Mutating a nanobody against methylated-DNA--[protein]-cysteine S-methyltransferase

Target, methylated-DNA--[protein]-cysteine S-methyltransferase: MNLKGTKFQIKVWNYLKKIPKGEIRTYLQVAKAIGKPKAHRAVANAIGKNPYAPKIPCHRVIRSDGGLGGYSGRGGIKTKLRLLRSEKVNI

Starting nanobody, numbered sequentially along the chain: QVQLQESGGGLVQSGGSLRLSCAASRNISSLYITGWYRQAPGNQRELVASILSNGLPDYVDSVKGRFTISRDIAENTVYLQMNSLNPEDTAVYYCKGRRLRGNAEYNYWGKGTQVTVSS

Computed backbone of the complex, before any changes:
Amino acid sequence: MNLKGTKFQIKVWNYLKKIPKGEIRTYLQVAKAIGKPKAHRAVANAIGKNPYAPKIPCHRVIRSDGGLGGYSGRGGIKTKLRLLRSEKVNI
Amino acid sequence: QVQLQESGGGLVQSGGSLRLSCAASRNISSLYITGWYRQAPGNQRELVASILSNGLPDYVDSVKGRFTISRDIAENTVYLQMNSLNPEDTAVYYCKGRRLRGNAEYNYWGKGTQVTVSS
Repeated sequence: MNLKGTKFQIKVWNYLKKIPKGEIRTYLQVAKAIGKPKAHRAVANAIGKNPYAPKIPCHRVIRSDGGLGGYSGRGGIKTKLRLLRSEKVNI
Repeated sequence: QVQLQESGGGLVQSGGSLRLSCAASRNISSLYITGWYRQAPGNQRELVASILSNGLPDYVDSVKGRFTISRDIAENTVYLQMNSLNPEDTAVYYCKGRRLRGNAEYNYWGKGTQVTVSS
């Protein structure tokens, strides 16, 4: 899959592809994993601009306080919950 | 519906350690995230550390390397090990858990435990 976006967006989206089905991460964990631990707001923005949902699984990322955040795919937060539950995330 | 009870707070000298416990009345695995928050006088309650249901932890920068969040599923308990404490860590510490049932979100808070770090 040939991703189109900024260098930073592509770095974020490539990491999201590595999040296994049935698992979740926080925005802060994603920021740490890509070597940009202070960039969690920018990570959230990049995840929100993901045009490849659900193939790039942005639904698997939530806030560190447990807030669900948004979902860039069709159907919003309701679809995010449905996807997570279909993947057997206990949520 | 879930009751959280903190313990382990107290008075400690700077450089010291404390271990906080948060006992849950029900299966802690039903909480997709649990965490520790703190509130110093005059400040907003702020996240300190959180742990996802799969065991992955998060920490704010000010406590990274000094605090460790963990859990014991069999005992329905979440812990916060606090090392290298300084007076700026003085606060009431609260345990919080979050659960979804359908689309309804439930937030569960403990009553808090005081941590006081003297110089």

All structures and binding effects described here were computed, and none was measured.

Step 1. P57H/D58H, in the binder's CDR2, scored far below the starting design, which remained the reference. Binder D58 had hydrogen-bonded to target T26 and S64, packed against T26, L28 and Q29, and formed a salt bridge with K32, while the P57 backbone had bonded to target Q29. The mutant could not be placed reliably on the target. Losing a small carboxylate that accepts hydrogen bonds is a plausible cause, although the mutations were not tested separately.

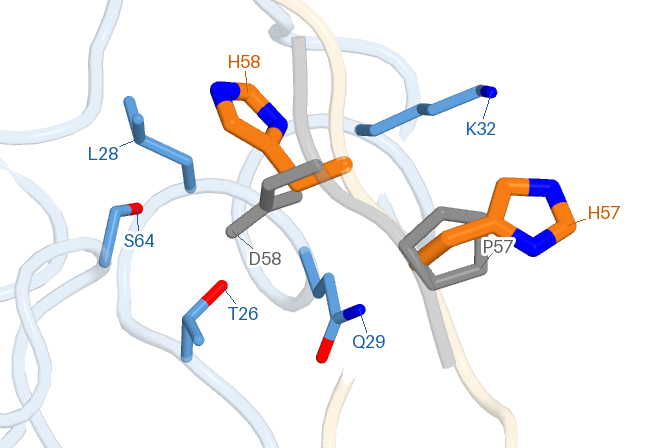
P57H/D58H beside target T26, L28, Q29, K32 and S64, with old side chains in gray, new ones in orange and target residues in blue. These views use one predicted model apiece and draw its polar contacts as dashes; the description keeps to bonds found in a majority of the models.

Step 2. With L100Y/N103Y in CDR3, computed binding went up sharply, and this design became the reference. Binder Y100 kept the leucine's contacts with target L68 and I91 and also reached L81. Binder N103 had only grazed the target helix bearing K78, L81 and R85, whereas Y103 lay against K78 and L81 and hydrogen-bonded to R82. Tyrosine probably suits this surface because its ring can cover leucine and the hydrocarbon part of lysine while its hydroxyl meets a polar partner.

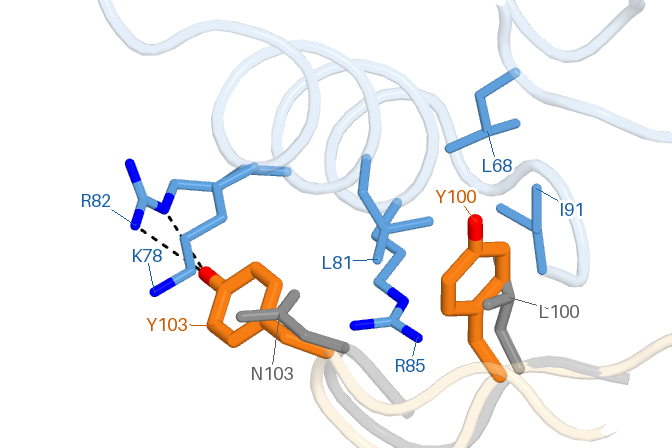
L100Y/N103Y with target L68, K78, L81, R82, R85 and I91.

Step 3. P57E/Y103H was predicted to be strongly deleterious and was discarded. Binder E57 preserved the backbone hydrogen bond to target Q29. H103 still touched target K78 but gave up L81 and R82, and binder L52 lost contact with target R25. The smaller, more polar ring seems to cover the helix poorly, though the glutamate may have contributed too.

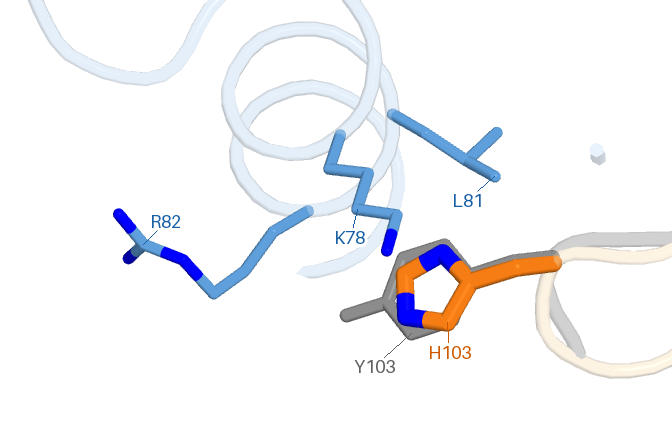
Y103H with target K78, L81 and R82.

Step 4. D58Y/Y103S made the nanobody far less likely to bind, by the model, and the reference stood. No dependable bound arrangement emerged, so only the old contacts offer a clue. A bulky ring replaced the aspartate that bonded to target T26 and S64, and a short serine replaced the ring covering target K78 and L81. Both patches may have been disrupted at once.

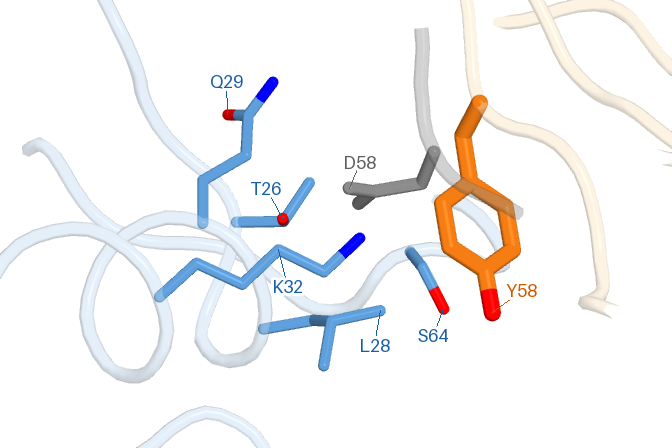
D58Y with target T26, L28, Q29, K32 and S64.

Step 5. For Y100I/Y103Q, computed binding went down steeply, and neither mutation was kept. Binder I100 met target L68, L81 and I91 as the tyrosine had, but Q103 held only K78. Elsewhere, binder R98 traded its salt bridge and hydrogen bond with target D65 for a bond to the G66 backbone, and binder L52 came off target R25. The thinner coverage of the helix suggests that a flexible amide is a poor substitute for the ring at 103.

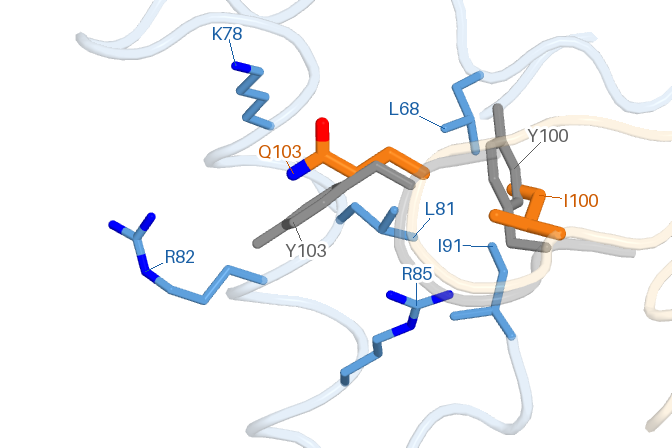
Y100I/Y103Q with target L68, K78, L81, R82, R85 and I91.

Step 6. The CDR3 pair G102L/Y103T scored below the reference and was dropped. Binder L102 kept the backbone hydrogen bond to target R85, with no new packing from its side chain. T103 only brushed the helix, presumably being too short to cover target K78 and L81 or reach R82. A new contact between binder L52 and target I62 evidently did not compensate.

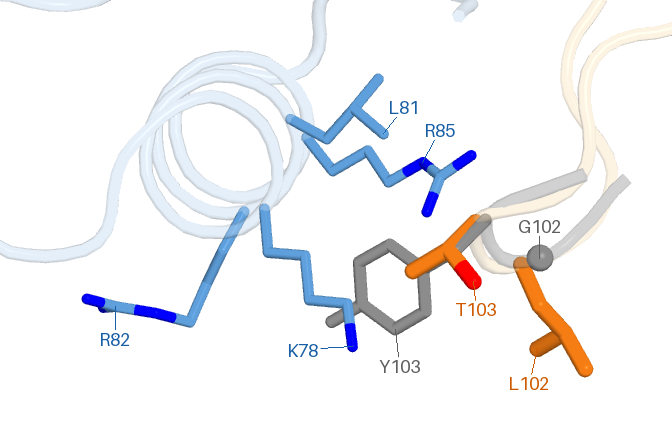
G102L/Y103T with target K78, L81, R82 and R85.

Step 7. D58Y/Y59S, in CDR2, was predicted to be highly deleterious, leaving the reference unchanged. Binder Y58 rested on target L28 and S64 without the aspartate's hydrogen bonds, and position 59 lost its faint contact with target L28 and K32. Binder Y32, L47 and L52 also parted from target I62, S64 and R25, respectively. Such scattered losses suggest that the large ring at 58 disturbed the seating of the surrounding interface.

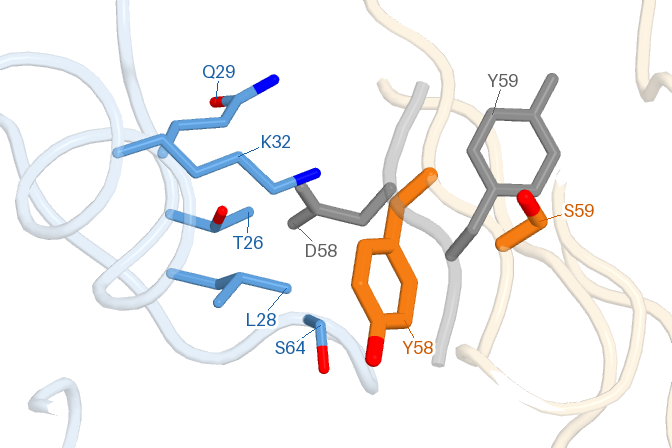
D58Y/Y59S with target T26, L28, Q29, K32 and S64.

Step 8. N54G/L56V, also in CDR2, sent computed binding down and was set aside. Glycine removed the light touch of binder N54 on target I24 and R25. V56 made a backbone hydrogen bond to target Q29 but no longer packed against R25, perhaps because valine is shorter than leucine. Binder L52 gained target I62, while binder D58 lost its packing against target S64.

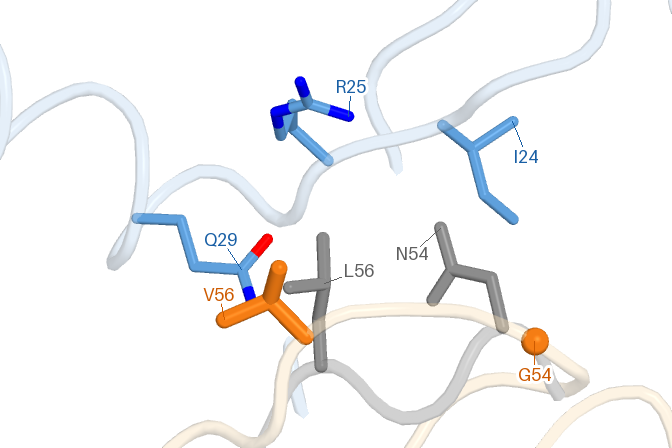
N54G/L56V with target I24, R25 and Q29.

Step 9. With L52W/Y100H, the design was less likely to bind, by the model, and was not retained. Binder W52 kept target I24 and T26 and exchanged R25 for I62 and G66, while H100 kept the tyrosine's partners. Binder S53 gained contacts with target N90, and binder D61 formed a salt bridge with target K32. However, binder Y32, L56 and P57 lost their holds on target I62, R25 and Q29, respectively. The indole may have shifted CDR2, and histidine may be too polar for the hydrophobic patch at 100.

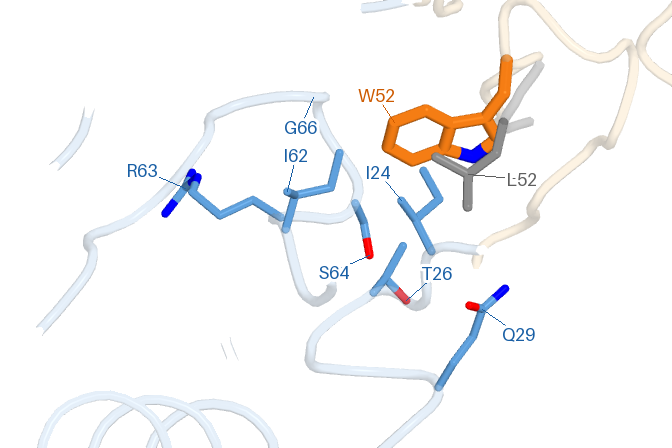
L52W with target I24, T26, Q29, I62, R63, S64 and G66.

Step 10. L56A/Y59I scored below the reference and was left behind. Binder A56 lost the leucine's packing against target R25 and only skimmed Q29, while I59 gained a backbone hydrogen bond to target K32. Packing of binder L52 on target R25 and of binder D58 on target S64 also disappeared. As in step 8, shortening residue 56 went with less contact at R25, which suggests that the leucine's reach is useful.

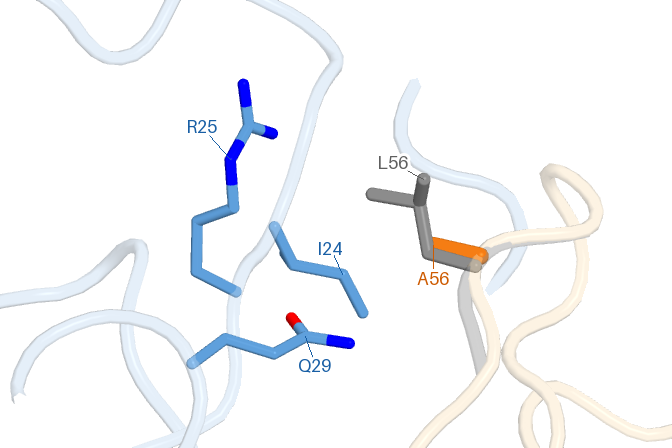
L56A with target I24, R25 and Q29.

Step 11. R98E/G102R, in CDR3, brought computed binding far down and was rejected. Binder R98 had formed a salt bridge with target D65, bonded to its backbone and packed against G66, while binder G102 had bonded through its backbone to target R85. The model found no trustworthy placement for the mutant. Repulsion is a reasonable guess, since the mutations would put an acid near target D65 and a positive charge near target R85.

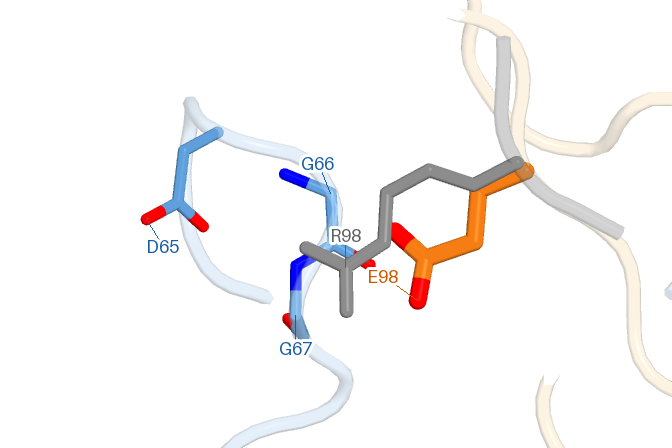
R98E with target D65, G66 and G67.

Step 12. The prediction for D58S/Y59V was strongly deleterious, so the reference stayed. Binder S58 retained only packing against target Q29, with no hydrogen bond to T26 or S64. V59 was as marginal a contact as the tyrosine had been, which points to position 58 as the likelier cause. Excess bulk cannot be the whole explanation at that position, because a small polar residue also failed to reproduce the aspartate's bonds.

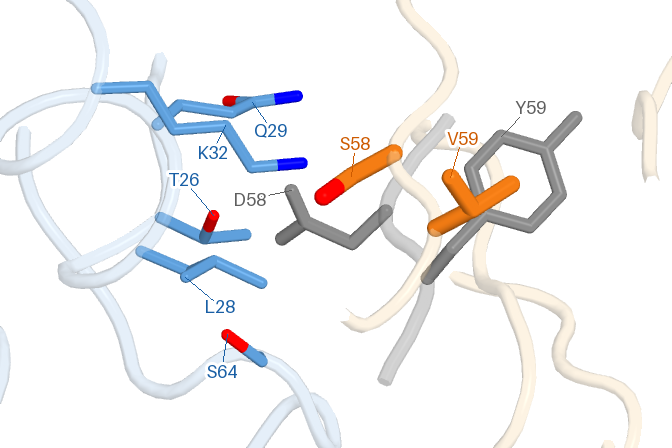
D58S/Y59V with target T26, L28, Q29, K32 and S64.

Step 13. S29M/E105A, in CDR1 and CDR3, scored above the reference and replaced it. Binder M29 made the same backbone hydrogen bond to target N90 as serine had, and residue 105 had no stable target contact before or after. New hydrogen bonds appeared from the binder L56 backbone to target Q29 and from binder K96 to the target D65 backbone. Binder R98 moved its hydrogen bond from the backbone of target D65 to that of G66 and lost its salt bridge. The mutated residues' own contacts do not explain the gain, which may have been indirect.

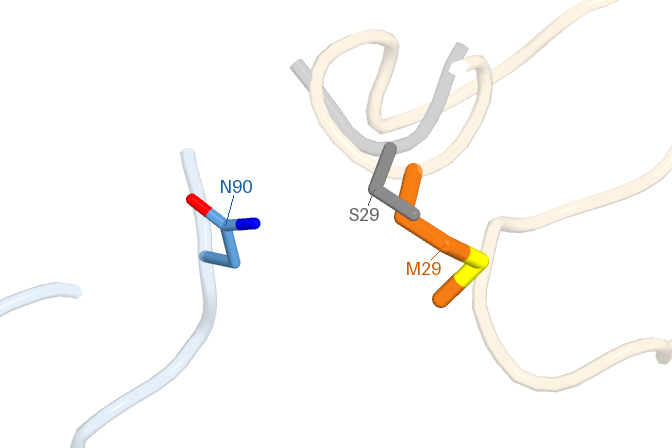
S29M with target N90.

Step 14. Computed binding for I33L/Y103Q went down against the new reference, and the pair was discarded. In CDR1, binder residue 33 moved from packing against target S64 and G66 to D65 and G66. Q103 made only glancing contact with target K78 and L81, where the tyrosine had packed. That loss fits the earlier replacements of Y103, though a cost from I33L cannot be excluded.

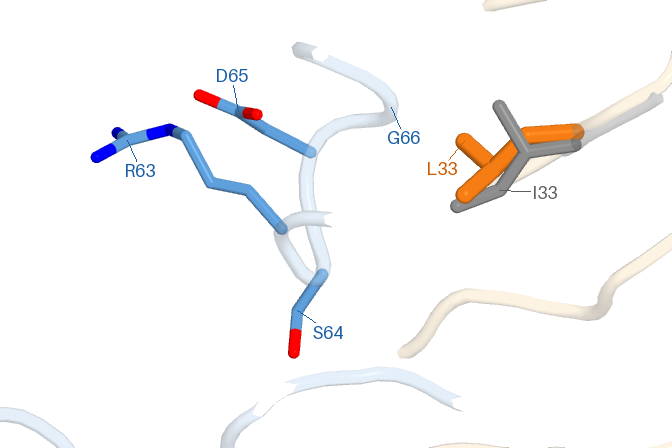
I33L with target R63, S64, D65 and G66.

Step 15. D58L/Y103R was much less likely to bind, by the model, and was not carried forward. The nanobody sat differently, with L58 touching target I24 in place of all the aspartate's partners. Binder R103 packed against target K78 but brought like charges together. Binder Y32 lost target I62 and binder L52 lost target R25 and T26, while binder S53 and D61 picked up target N90 and K32, respectively. Missing hydrogen bonds at 58 and repulsion at 103 could both have contributed.

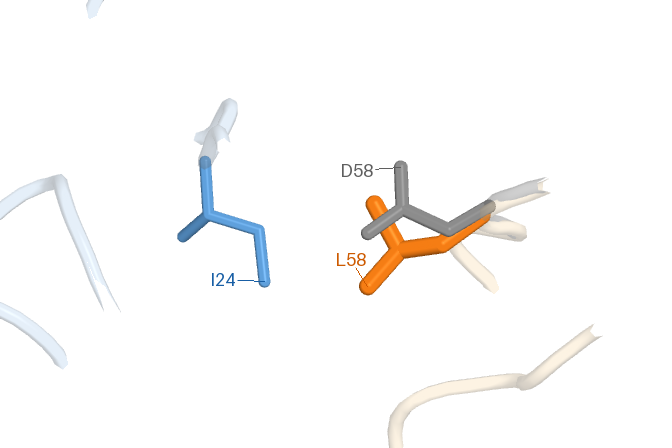
D58L with target I24, the old binder laid onto the new pose.

Step 16. S50T/L56F, in CDR2, scored far below the reference and was dropped. Binder S50 had hydrogen-bonded to the backbone of target S64, which T50 scarcely touched, and binder D58 lost its bond to S64 as well. F56 still packed against target R25 but lacked the backbone bond to Q29. Either threonine's extra methyl group or the larger ring may have pushed the loop out of register with target S64.

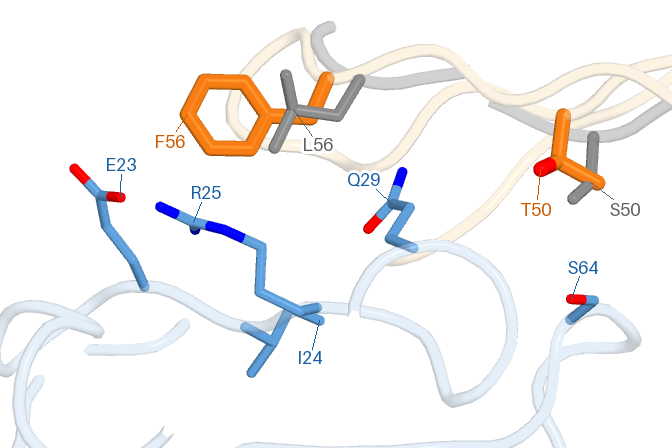
S50T/L56F with target E23, I24, R25, Q29 and S64.

Step 17. Y100I/Y103N was predicted to be markedly deleterious, and the reference held. Binder I100 again kept target L68, L81 and I91, while N103 returned to the starting design's faint contact with the helix. Together with step 5, this suggests that hydrophobic packing at 100 cannot make up for losing the ring at 103, although isoleucine may carry a cost of its own.

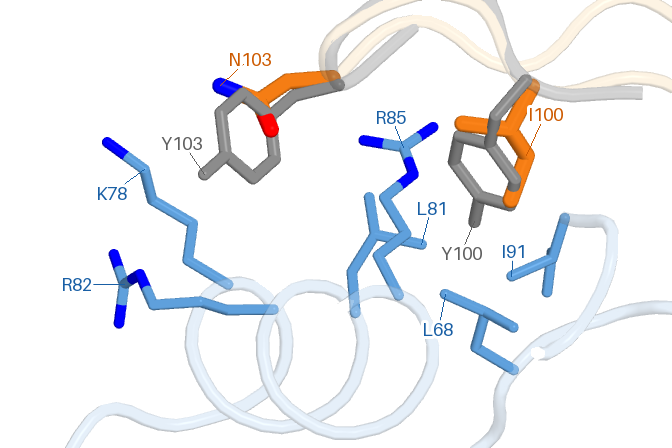
Y100I/Y103N with target L68, K78, L81, R82, R85 and I91.

Step 18. With P57A/K96D, in CDR2 and CDR3, computed binding went up, and the design became the reference. Both positions lost a hydrogen bond: binder 57 to target Q29, and binder 96 to the target D65 backbone. Their neighbours adjusted, however. Binder D58 gained a hydrogen bond to target Q29, binder L56 exchanged its backbone bond to Q29 for packing, and binder R98 switched from the target G66 backbone back to that of D65. Removing proline may have let CDR2 settle, or the charge reversal may have repositioned R98, but the step does not separate these possibilities.

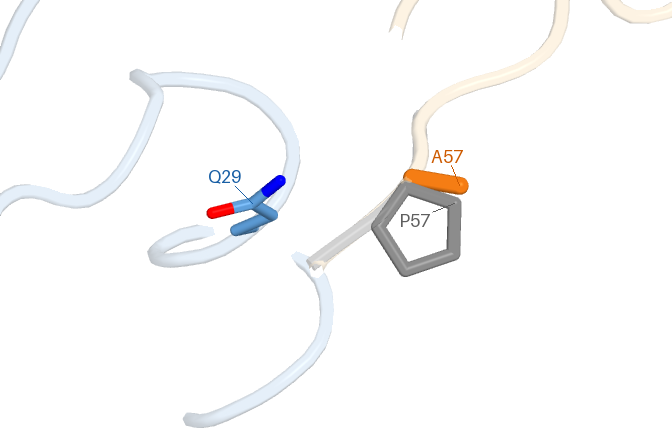
P57A with target Q29.

Step 19. L56Q/D58T scored far below that reference and was not kept. Binder Q56 only grazed target I24, R25 and Q29. T58 packed against target L28 and bonded to Q29 but lost the bonds to T26 and S64, while binder Y32 and L52 lost target I62 and T26, respectively. A lone hydroxyl apparently cannot bridge these partners as a carboxylate does, and weaker packing at 56 probably added to the loss.

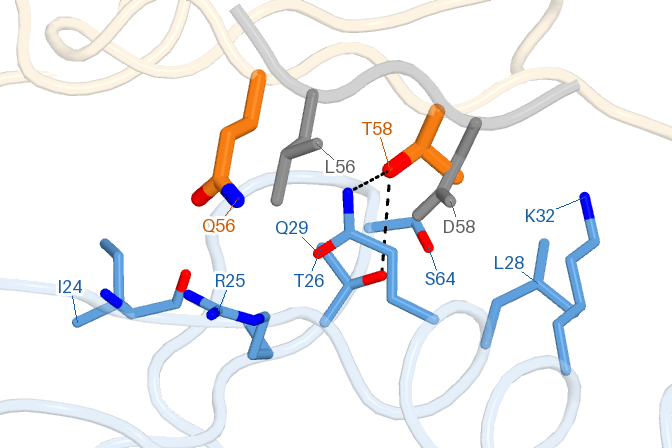
L56Q/D58T with target I24, R25, T26, L28, Q29, K32 and S64.

The best design came from step 18 and carried S29M/P57A/K96D/L100Y/N103Y/E105A. It scored far above the starting nanobody, and its interface was predicted with confidence.

Final sequence: QVQLQESGGGLVQSGGSLRLSCAASRNIMSLYITGWYRQAPGNQRELVASILSNGLADYVDSVKGRFTISRDIAENTVYLQMNSLNPEDTAVYYCDGRRYRGYAAYNYWGKGTQVTVSS

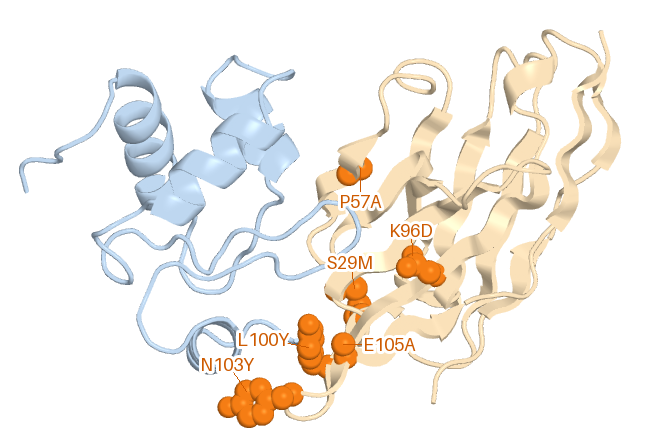
The whole final complex, with the target in pale blue, the binder in pale orange and side chains that differ from the start as orange spheres.

For this target, the predictions favor a hydrogen-bonding anchor in CDR2 and aromatic coverage from CDR3. The anchor is an aspartate at binder 58, bonding to target T26, Q29 and S64. It is supported by a small serine at binder 50 against the target S64 backbone and by leucines at binder 52 and 56 around target R25. In CDR3, the favored residues are tyrosine at 100, over target L68, L81 and I91, and tyrosine at 103, along target K78, L81 and R82. Between these patches, binder Y32, I33 and R98 hold the target loop around G66. The pairs S29M/E105A and P57A/K96D were predicted to be beneficial, though they added no side-chain contacts of their own.

The predictions argue most consistently against replacing binder D58, whether with a larger, hydrophobic or small hydroxyl-bearing residue, and against a smaller polar or positively charged residue at 103. They also disfavor shortening L56, adding bulk at 50, 52 or 56, and placing like charges near target D65, K78 or R85. Because every mutation was tried as part of a pair, these preferences are inferences, firmest where the pattern recurred with different partners.